User: How can a small helical binder grip a site that mixes exposed backbone, hydrophobic side chains and scattered charges? The target is a bacterial DNA-(apurinic or apyrimidinic site) lyase.

Target sequence: MGPEPLSVDFTADYLHDALCGSKRSVKTALMDSRIVVGVGNIYANEALFHCGIAPQRPAGALSREEWKRVTESVIRVLQQAIRKGGTTLNDFRNGLGEPGFFQADLAVYDQEEQPCRRCGRPICRVVLQGRSTFYCPVCQK

Starting minibinder: QPLRLKARVLNRLRRKGMREEYAALRAFFAEIFRANGVDLEAGLRQVAAEEEEPGEADFLDEVRDFLTIPRLHQRLQ

Co-folded model of the target and the binder:
């Protein structure tokens, strides 16, 4: 089992080293409990949107700086979910303090064809390793 | 409805007879439904008529994600 996501052992250096050379997508790697426990499809999709990383990127291709962004985003998404009493990202603010609207609270998860809250482009859905994957093709590289 | 995803997950757990998961998540979600002024059973009925549901694998991932939050909350106490 991998580290807990809110523990001191869950770091960008850890992820970079653990996934060096991996050809799996970053999204699939984040959902693997041998890498980190407790990150499922909702939180993996949301975290990658908020840090601007495309879910299809091979995990072994991410730099340490990109893993820093991913790590910080995962932690922030989970901390916000805990503060909301188990609510997903349903409040009116995301991790950058942007005000919410009457739309769905999730930025990308289950939002296929809805406008991206950052750039307005339609959210895309693809299937990666048998799981629905949602992302903004403009904001996530 | 701000609690739509939670209500959808609870409804599907109940229909599938996943009693332990339903009981755990219902107990955990009860506070947030109450805090938002939503009667839990009324909220469940409101979303029950929705047409689209995720595939089985996506649904099970949603359940896992929601069950993670009570666990992480306990570790912070």
């Amino acid at each position: 089992m991998g580290p807990e996501p809110l523990s001191v052992d869950f770091t960008a250096d850890y992820l970079h080293d653990a996934l060096c050379g991996s050809k799996r997508s970053v999204k699939t790697a984040l959902m693997d409990s041998r890498i980190v426990v407790g990150v499922g499809n909702i939180y993996a999709n949301e975290a990658l949107f908020h840090c601007g990383i495309a879910p299809q990127r091979p995990a072994g291709a991410l730099s340490r700086e990109e893993w820093k962004r991913v790590t910080e985003s995962v932690i922030r998404v989970l901390q916000q979910a805990i503060r909301k009493g188990g609510t997903t990202l349903n409040d009116f603010r995301n991790g950058l303090g942007e005000p919410g609207f009457f739309q769905a609270d999730l930025a990308v998860y289950d939002q296929e064809e809805q406008p991206c809250r950052r750039c307005g482009r339609p959210i895309c859905r693809v299937v990666l390793q048998g799981r629905s994957t949602f992302y903004c093709p403009v904001c996530q590289k | 409805q701000p609690l739509r995803l939670k209500a959808r997950v609870l409804n599907r757990l109940r229909r599938k007879g996943m009693r332990e998961e339903y009981a755990a998540l219902r107990a955990f979600f009860a506070e947030i439904f109450r805090a938002n002024g939503v009667d839990l059973e009324a909220g469940l009925r409101q979303v029950a008529a929705e047409e689209e549901e995720p595939g089985e694998a996506d649904f099970l991932d949603e359940v896992r994600d929601f069950l993670t939050i009570p666990r992480l909350h306990q570790r912070l106490q």

Expert: It has to replace the water around polar groups with suitable partners while covering nonpolar surface. The starting design does this mainly through its fourth helix. All structures and binding effects here come from computation rather than measurement. Each round mutates the best binder so far, called the reference.

User: What do A57Q, D58N and I69V do together?

Expert: Binder A57 rests against target R131, D58 hydrogen-bonds to target S132, and I69 contacts target Y43, A81 and I82. The result is a large predicted loss, with no reliable pose. Weaker hydrogen bonding or looser packing could be responsible.

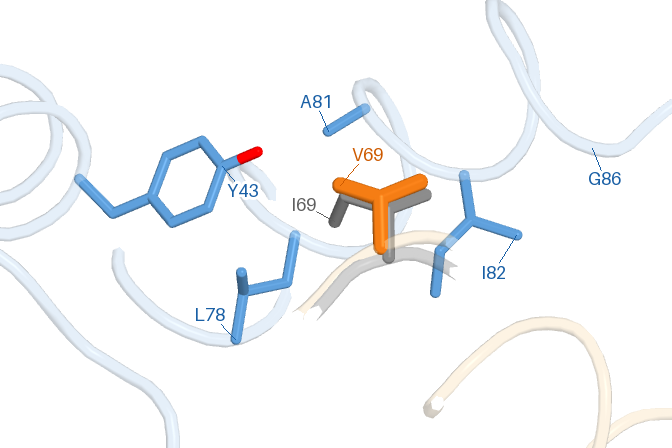
I69V beside target Y43, A81 and I82, with the old side chain gray, the new one orange and the target blue. The close-ups each come from a single predicted structure, whose polar contacts are dashed; the text goes by what most predictions agree on, which may be fewer bonds.

User: And F29H?

Expert: F29, in the binder's second helix, makes no lasting target contact. The variant comes out behind in the prediction. Histidine makes none either, so the cause may lie in the binder's own packing.

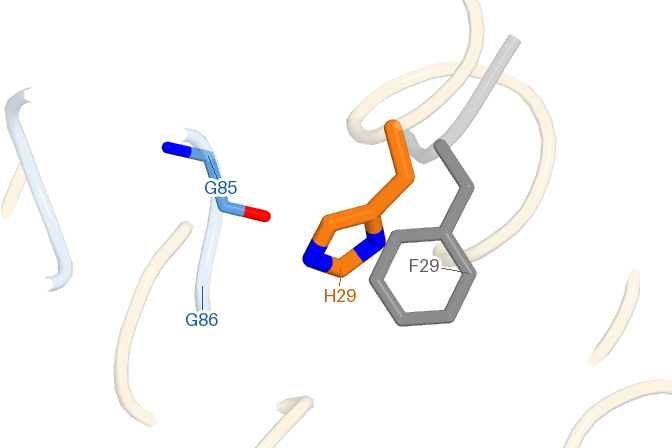
F29H near target G85 and G86.

User: What about R4L, K6W, F28H and I32K?

Expert: R4 grazes target D110, K6 has no steady partner, F28 lies against target G85, and I32 brushes target K84 and G85. This set is predicted to be severely damaging. No dependable pose emerges, and no single mutation can be blamed.

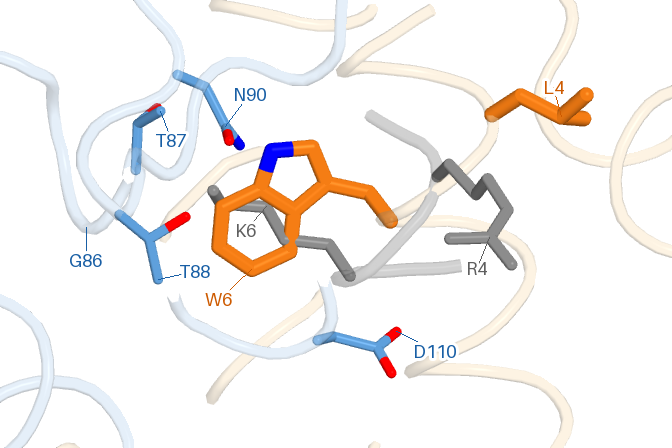
K6W and R4L overlaid on the reference pose, near target T87, T88 and D110.

User: How does A57I fare?

Expert: The alanine touches target R131. Replacing it brings a predicted gain, making this the reference. Isoleucine keeps that contact and perhaps covers more of the arginine's hydrocarbon stem, although binder L72 loses target L6.

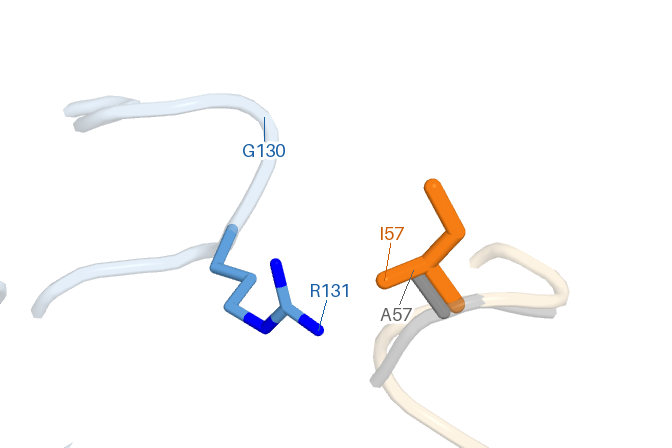
A57I beside target G130 and R131.

User: What happens with P2V, D61W, R64M and H73Y?

Expert: P2 contacts target A104, and H73 target I82. D61 touches target N41 and forms a salt bridge with target R131, whose positive charge also lies near binder R64. The variant is a far poorer predicted binder, with no trustworthy placement. Tryptophan may crowd the interface, but it is not isolated.

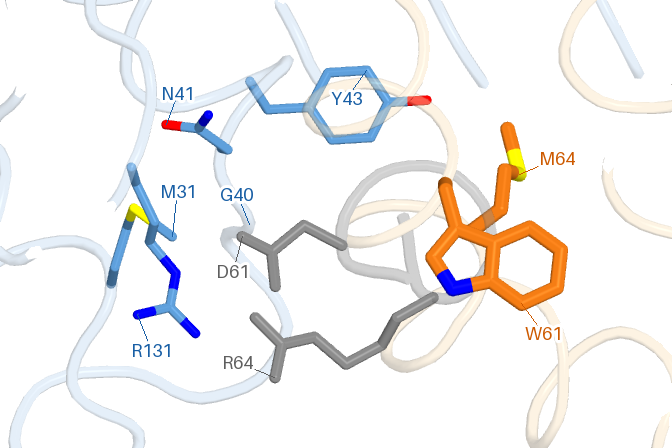
D61W and R64M overlaid on the reference pose, near target M31, N41 and R131.

User: And D65N, T68H and H73S?

Expert: D65 hydrogen-bonds to the backbone of target G40, N41 and I42, while T68 meets target G38 and H73 meets target I82. The prediction puts this variant far behind. Its pose is uncertain, and disturbed backbone bonding is one possible cause.

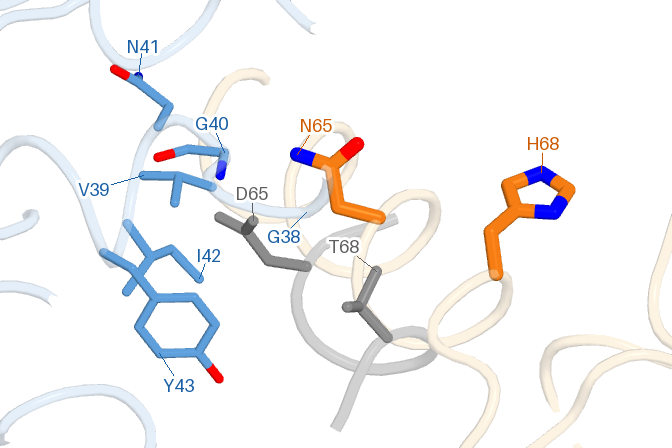
D65N and T68H overlaid on the reference pose, along target G38 to Y43.

User: What does D65E do alone?

Expert: Besides those backbone bonds, the aspartate nestles against target G40, I42 and Y43. Lengthening it gives a predicted loss. Glutamate keeps these contacts and even bonds to the backbone of target Y43, so contacts don't explain the result. The longer chain may fit with more strain.

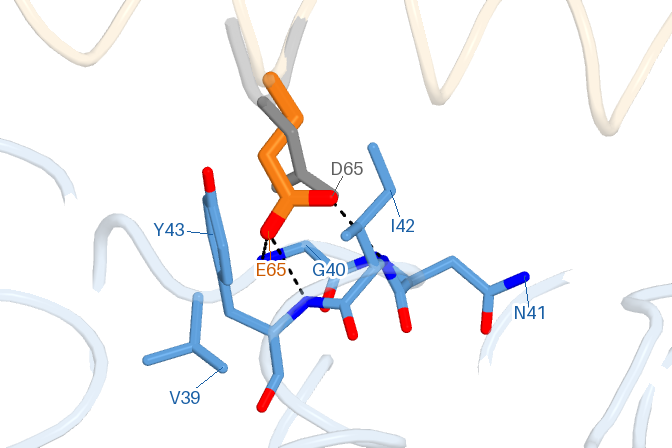
D65E beside target G40 to Y43.

User: And D65N alone?

Expert: This turns the same backbone-bonded carboxylate into a neutral amide. The predicted loss is large, and no convincing pose remains. Target N41 to Y43 begin a helix, where exposed NH groups typically welcome negative charge. Both charge and length therefore seem to matter.

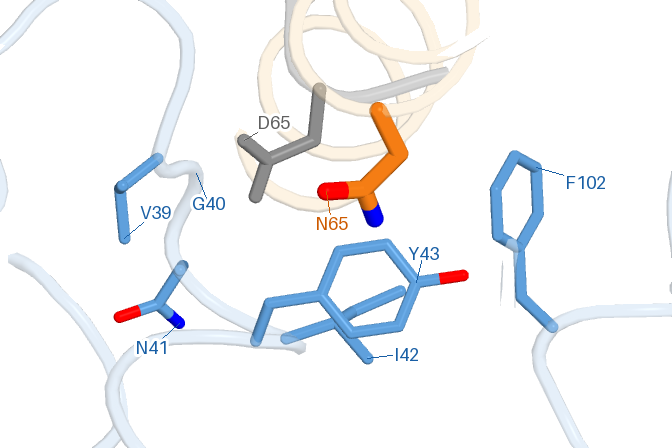
D65N beside target G40 to Y43.

User: What about E62A, R64Y, D65R and L76I?

Expert: E62 contacts target I42 and hydrogen-bonds to target Y109, R64 sits near target R131, D65 holds the backbone site, and L76 touches target L6. Together they are predicted to be very damaging, leaving the pose unresolved. Positive charge at 65 plausibly clashes with the helix start.

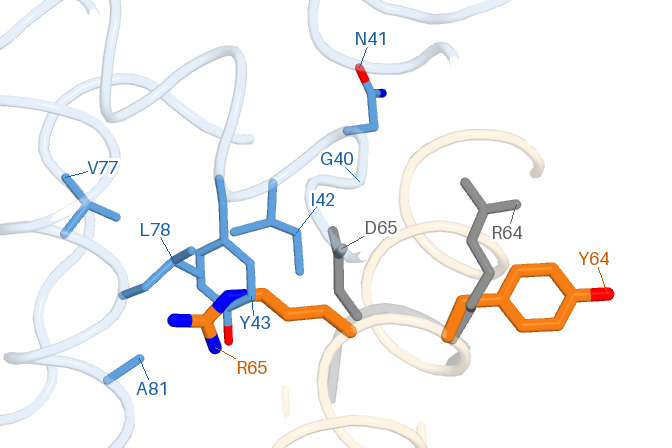
D65R and R64Y overlaid on the reference pose, near target G40 to Y43.

User: How about N36D, R64Q and I69L?

Expert: N36 lacks a steady partner, R64 neighbors target R131, and I69 fits against target Y43, A81 and I82. The variant comes out far behind in the prediction, without a credible pose. The patch may prefer isoleucine's shape, though neither I69L nor I69V is tested alone.

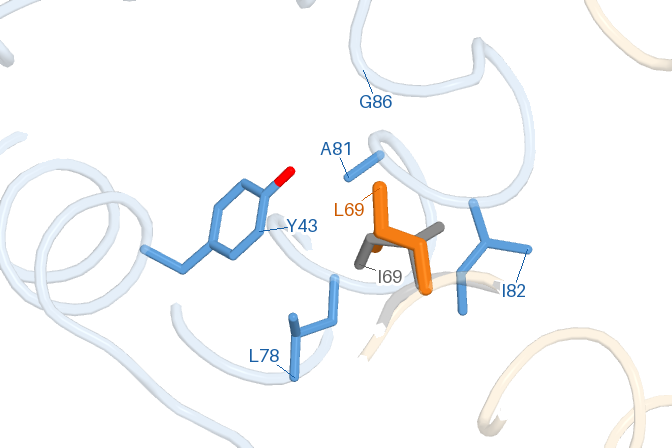
I69L beside target Y43, A81 and I82.

User: And V47A, R64Y and F66Y?

Expert: V47 has no regular target contact, R64 faces the like charge of target R131, and F66 leans on target I42. The combination is predicted to be advantageous and becomes the reference. Y64 lies along target G38, V39 and G40, hydrogen-bonding to the G38 backbone, as binder T68 now does too. Y66 keeps target I42, and A47 makes no steady contact. Trading repulsion for a ring against exposed backbone probably helps, although credit cannot be divided.

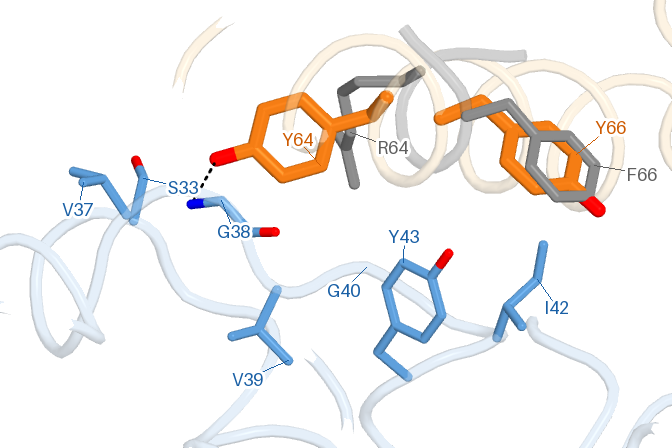
R64Y and F66Y near target G38, V39, G40 and I42.

User: What do P2A, R4Q, D65Y and Y66L do?

Expert: P2 touches target A104, R4 now pairs with target D110, D65 bonds to the backbone site, and Y66 contacts target I42. A large predicted loss follows, with no reliable pose. Removing the carboxylate at 65 is a likely contributor.

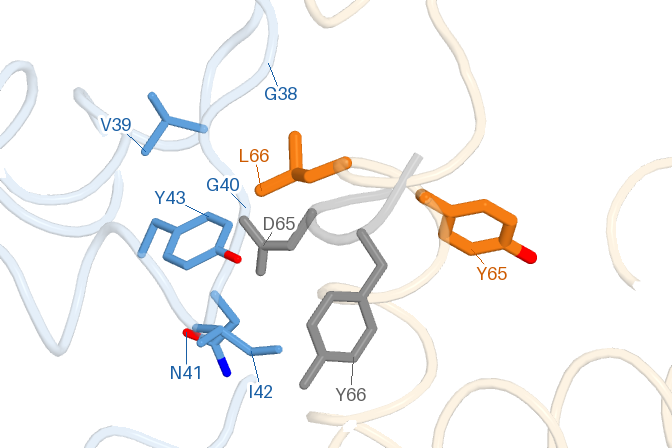
D65Y and Y66L overlaid on the reference pose, along target G38 to Y43.

User: And D61W, E62T and L76I?

Expert: D61 contacts target M31, N41 and R131, E62 engages target I42 and Y109, and L76 skims target L6 and I82. This is a much poorer predicted binder that cannot be placed with confidence. Bulk at 61 or shorter reach at 62 could explain it.

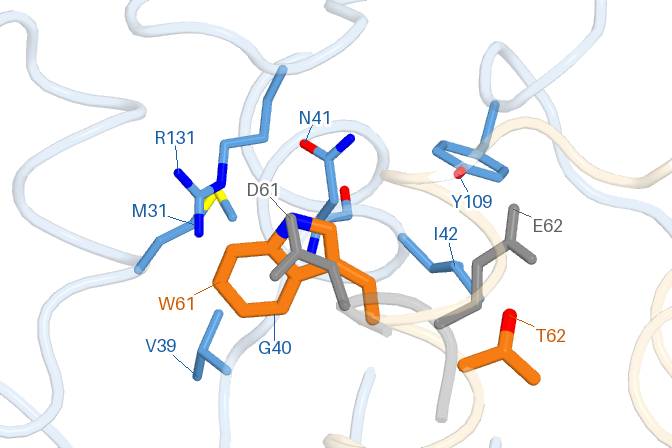
D61W and E62T overlaid on the reference pose, near target N41, Y109 and R131.

User: What about A30E, G43A, I57A and D61S?

Expert: Binder A30 and G43 have no steady target partners, while I57 rests on target R131 and D61 forms a salt bridge with it. The variant comes out ahead in the prediction and becomes the reference. S61 hydrogen-bonds to the backbone of target N41, A57 only grazes target G130 and R131, and the other two still lack partners. Serine may suit this spot, and alanine may steady the third helix, outweighing the reversal of A57I.

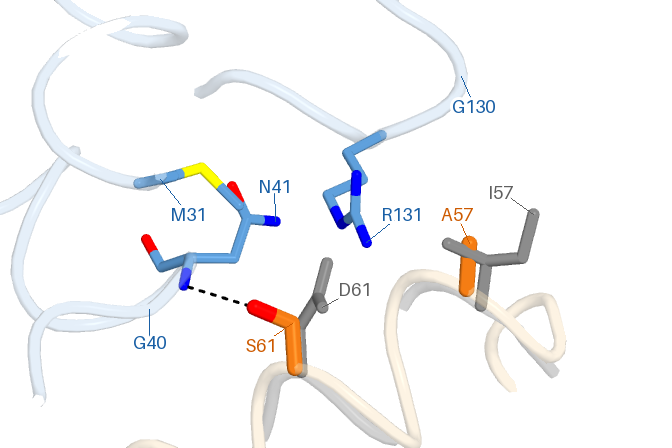
D61S and I57A near target N41, G130 and R131.

User: How do P2Y, V38W, Y64Q and H73M fare?

Expert: P2 touches target D105, V38 has no lasting partner, Y64 covers target G38 to G40, and H73 meets target I82. The predicted loss is large. Y2 and W38 reach target F102 and M73 keeps target I82, but Q64 merely brushes target V39, and binder L5 leaves target I42 and Y109. The lost packing may outweigh the additions.

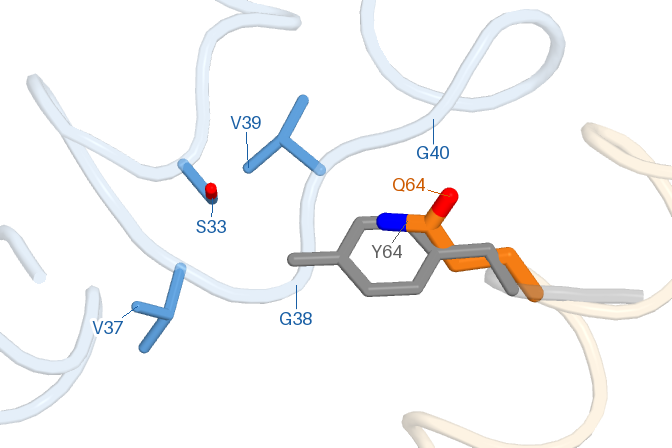
Y64Q beside target G38, V39 and G40.

User: And P70L?

Expert: P70 sits in the fourth helix without steady target contact. The mutation yields a predicted gain and is carried forward. Leucine has no partner either, and binder T68, L72 and H73 each lose an interaction, so contacts don't explain it. Removing proline may make the binding helix more regular.

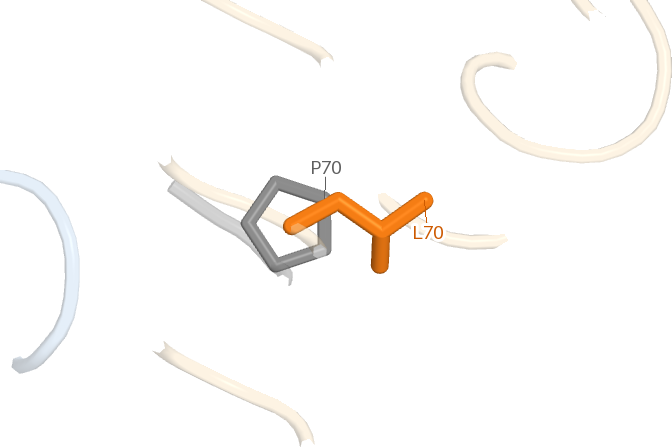
P70L, with no target residue close enough to draw.

User: Which design is best overall?

Expert: The P70L variant, which also carries A30E, G43A, V47A, D61S, R64Y and F66Y. It is a far better predicted binder than the start, with a confidently modelled interface.

Final sequence: QPLRLKARVLNRLRRKGMREEYAALRAFFEEIFRANGVDLEAALRQAAAEEEEPGEADFLSEVYDYLTILRLHQRLQ

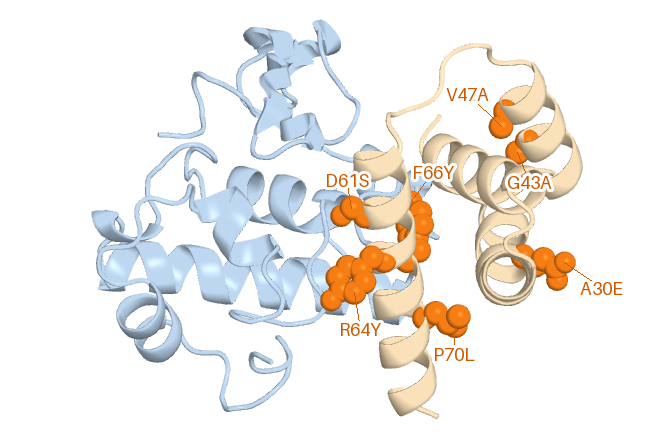
The final complex, with the target pale blue, the binder pale orange and side chains differing from the start as orange spheres.

User: What does this target want from a binder?

Expert: The predictions most clearly favor aspartate at binder position 65, facing the backbone of target G40 to Y43. With less certainty, since they arrive with other mutations, they favor tyrosine at 64 along target G38 to G40 and serine at 61 by target N41.

In the final model, binder L5 and Y66 cover target I42, I69 fits against target Y43, A81 and I82, and L72 also meets target I82. Binder D58 and E62 hydrogen-bond to target S132 and Y109, R8 pairs with target D110, and R71 and R75 with target E4.

The predictions argue against lengthening or neutralizing D65, histidine at 29, proline at 70 and, tentatively, tryptophan at 61 or replacing I69.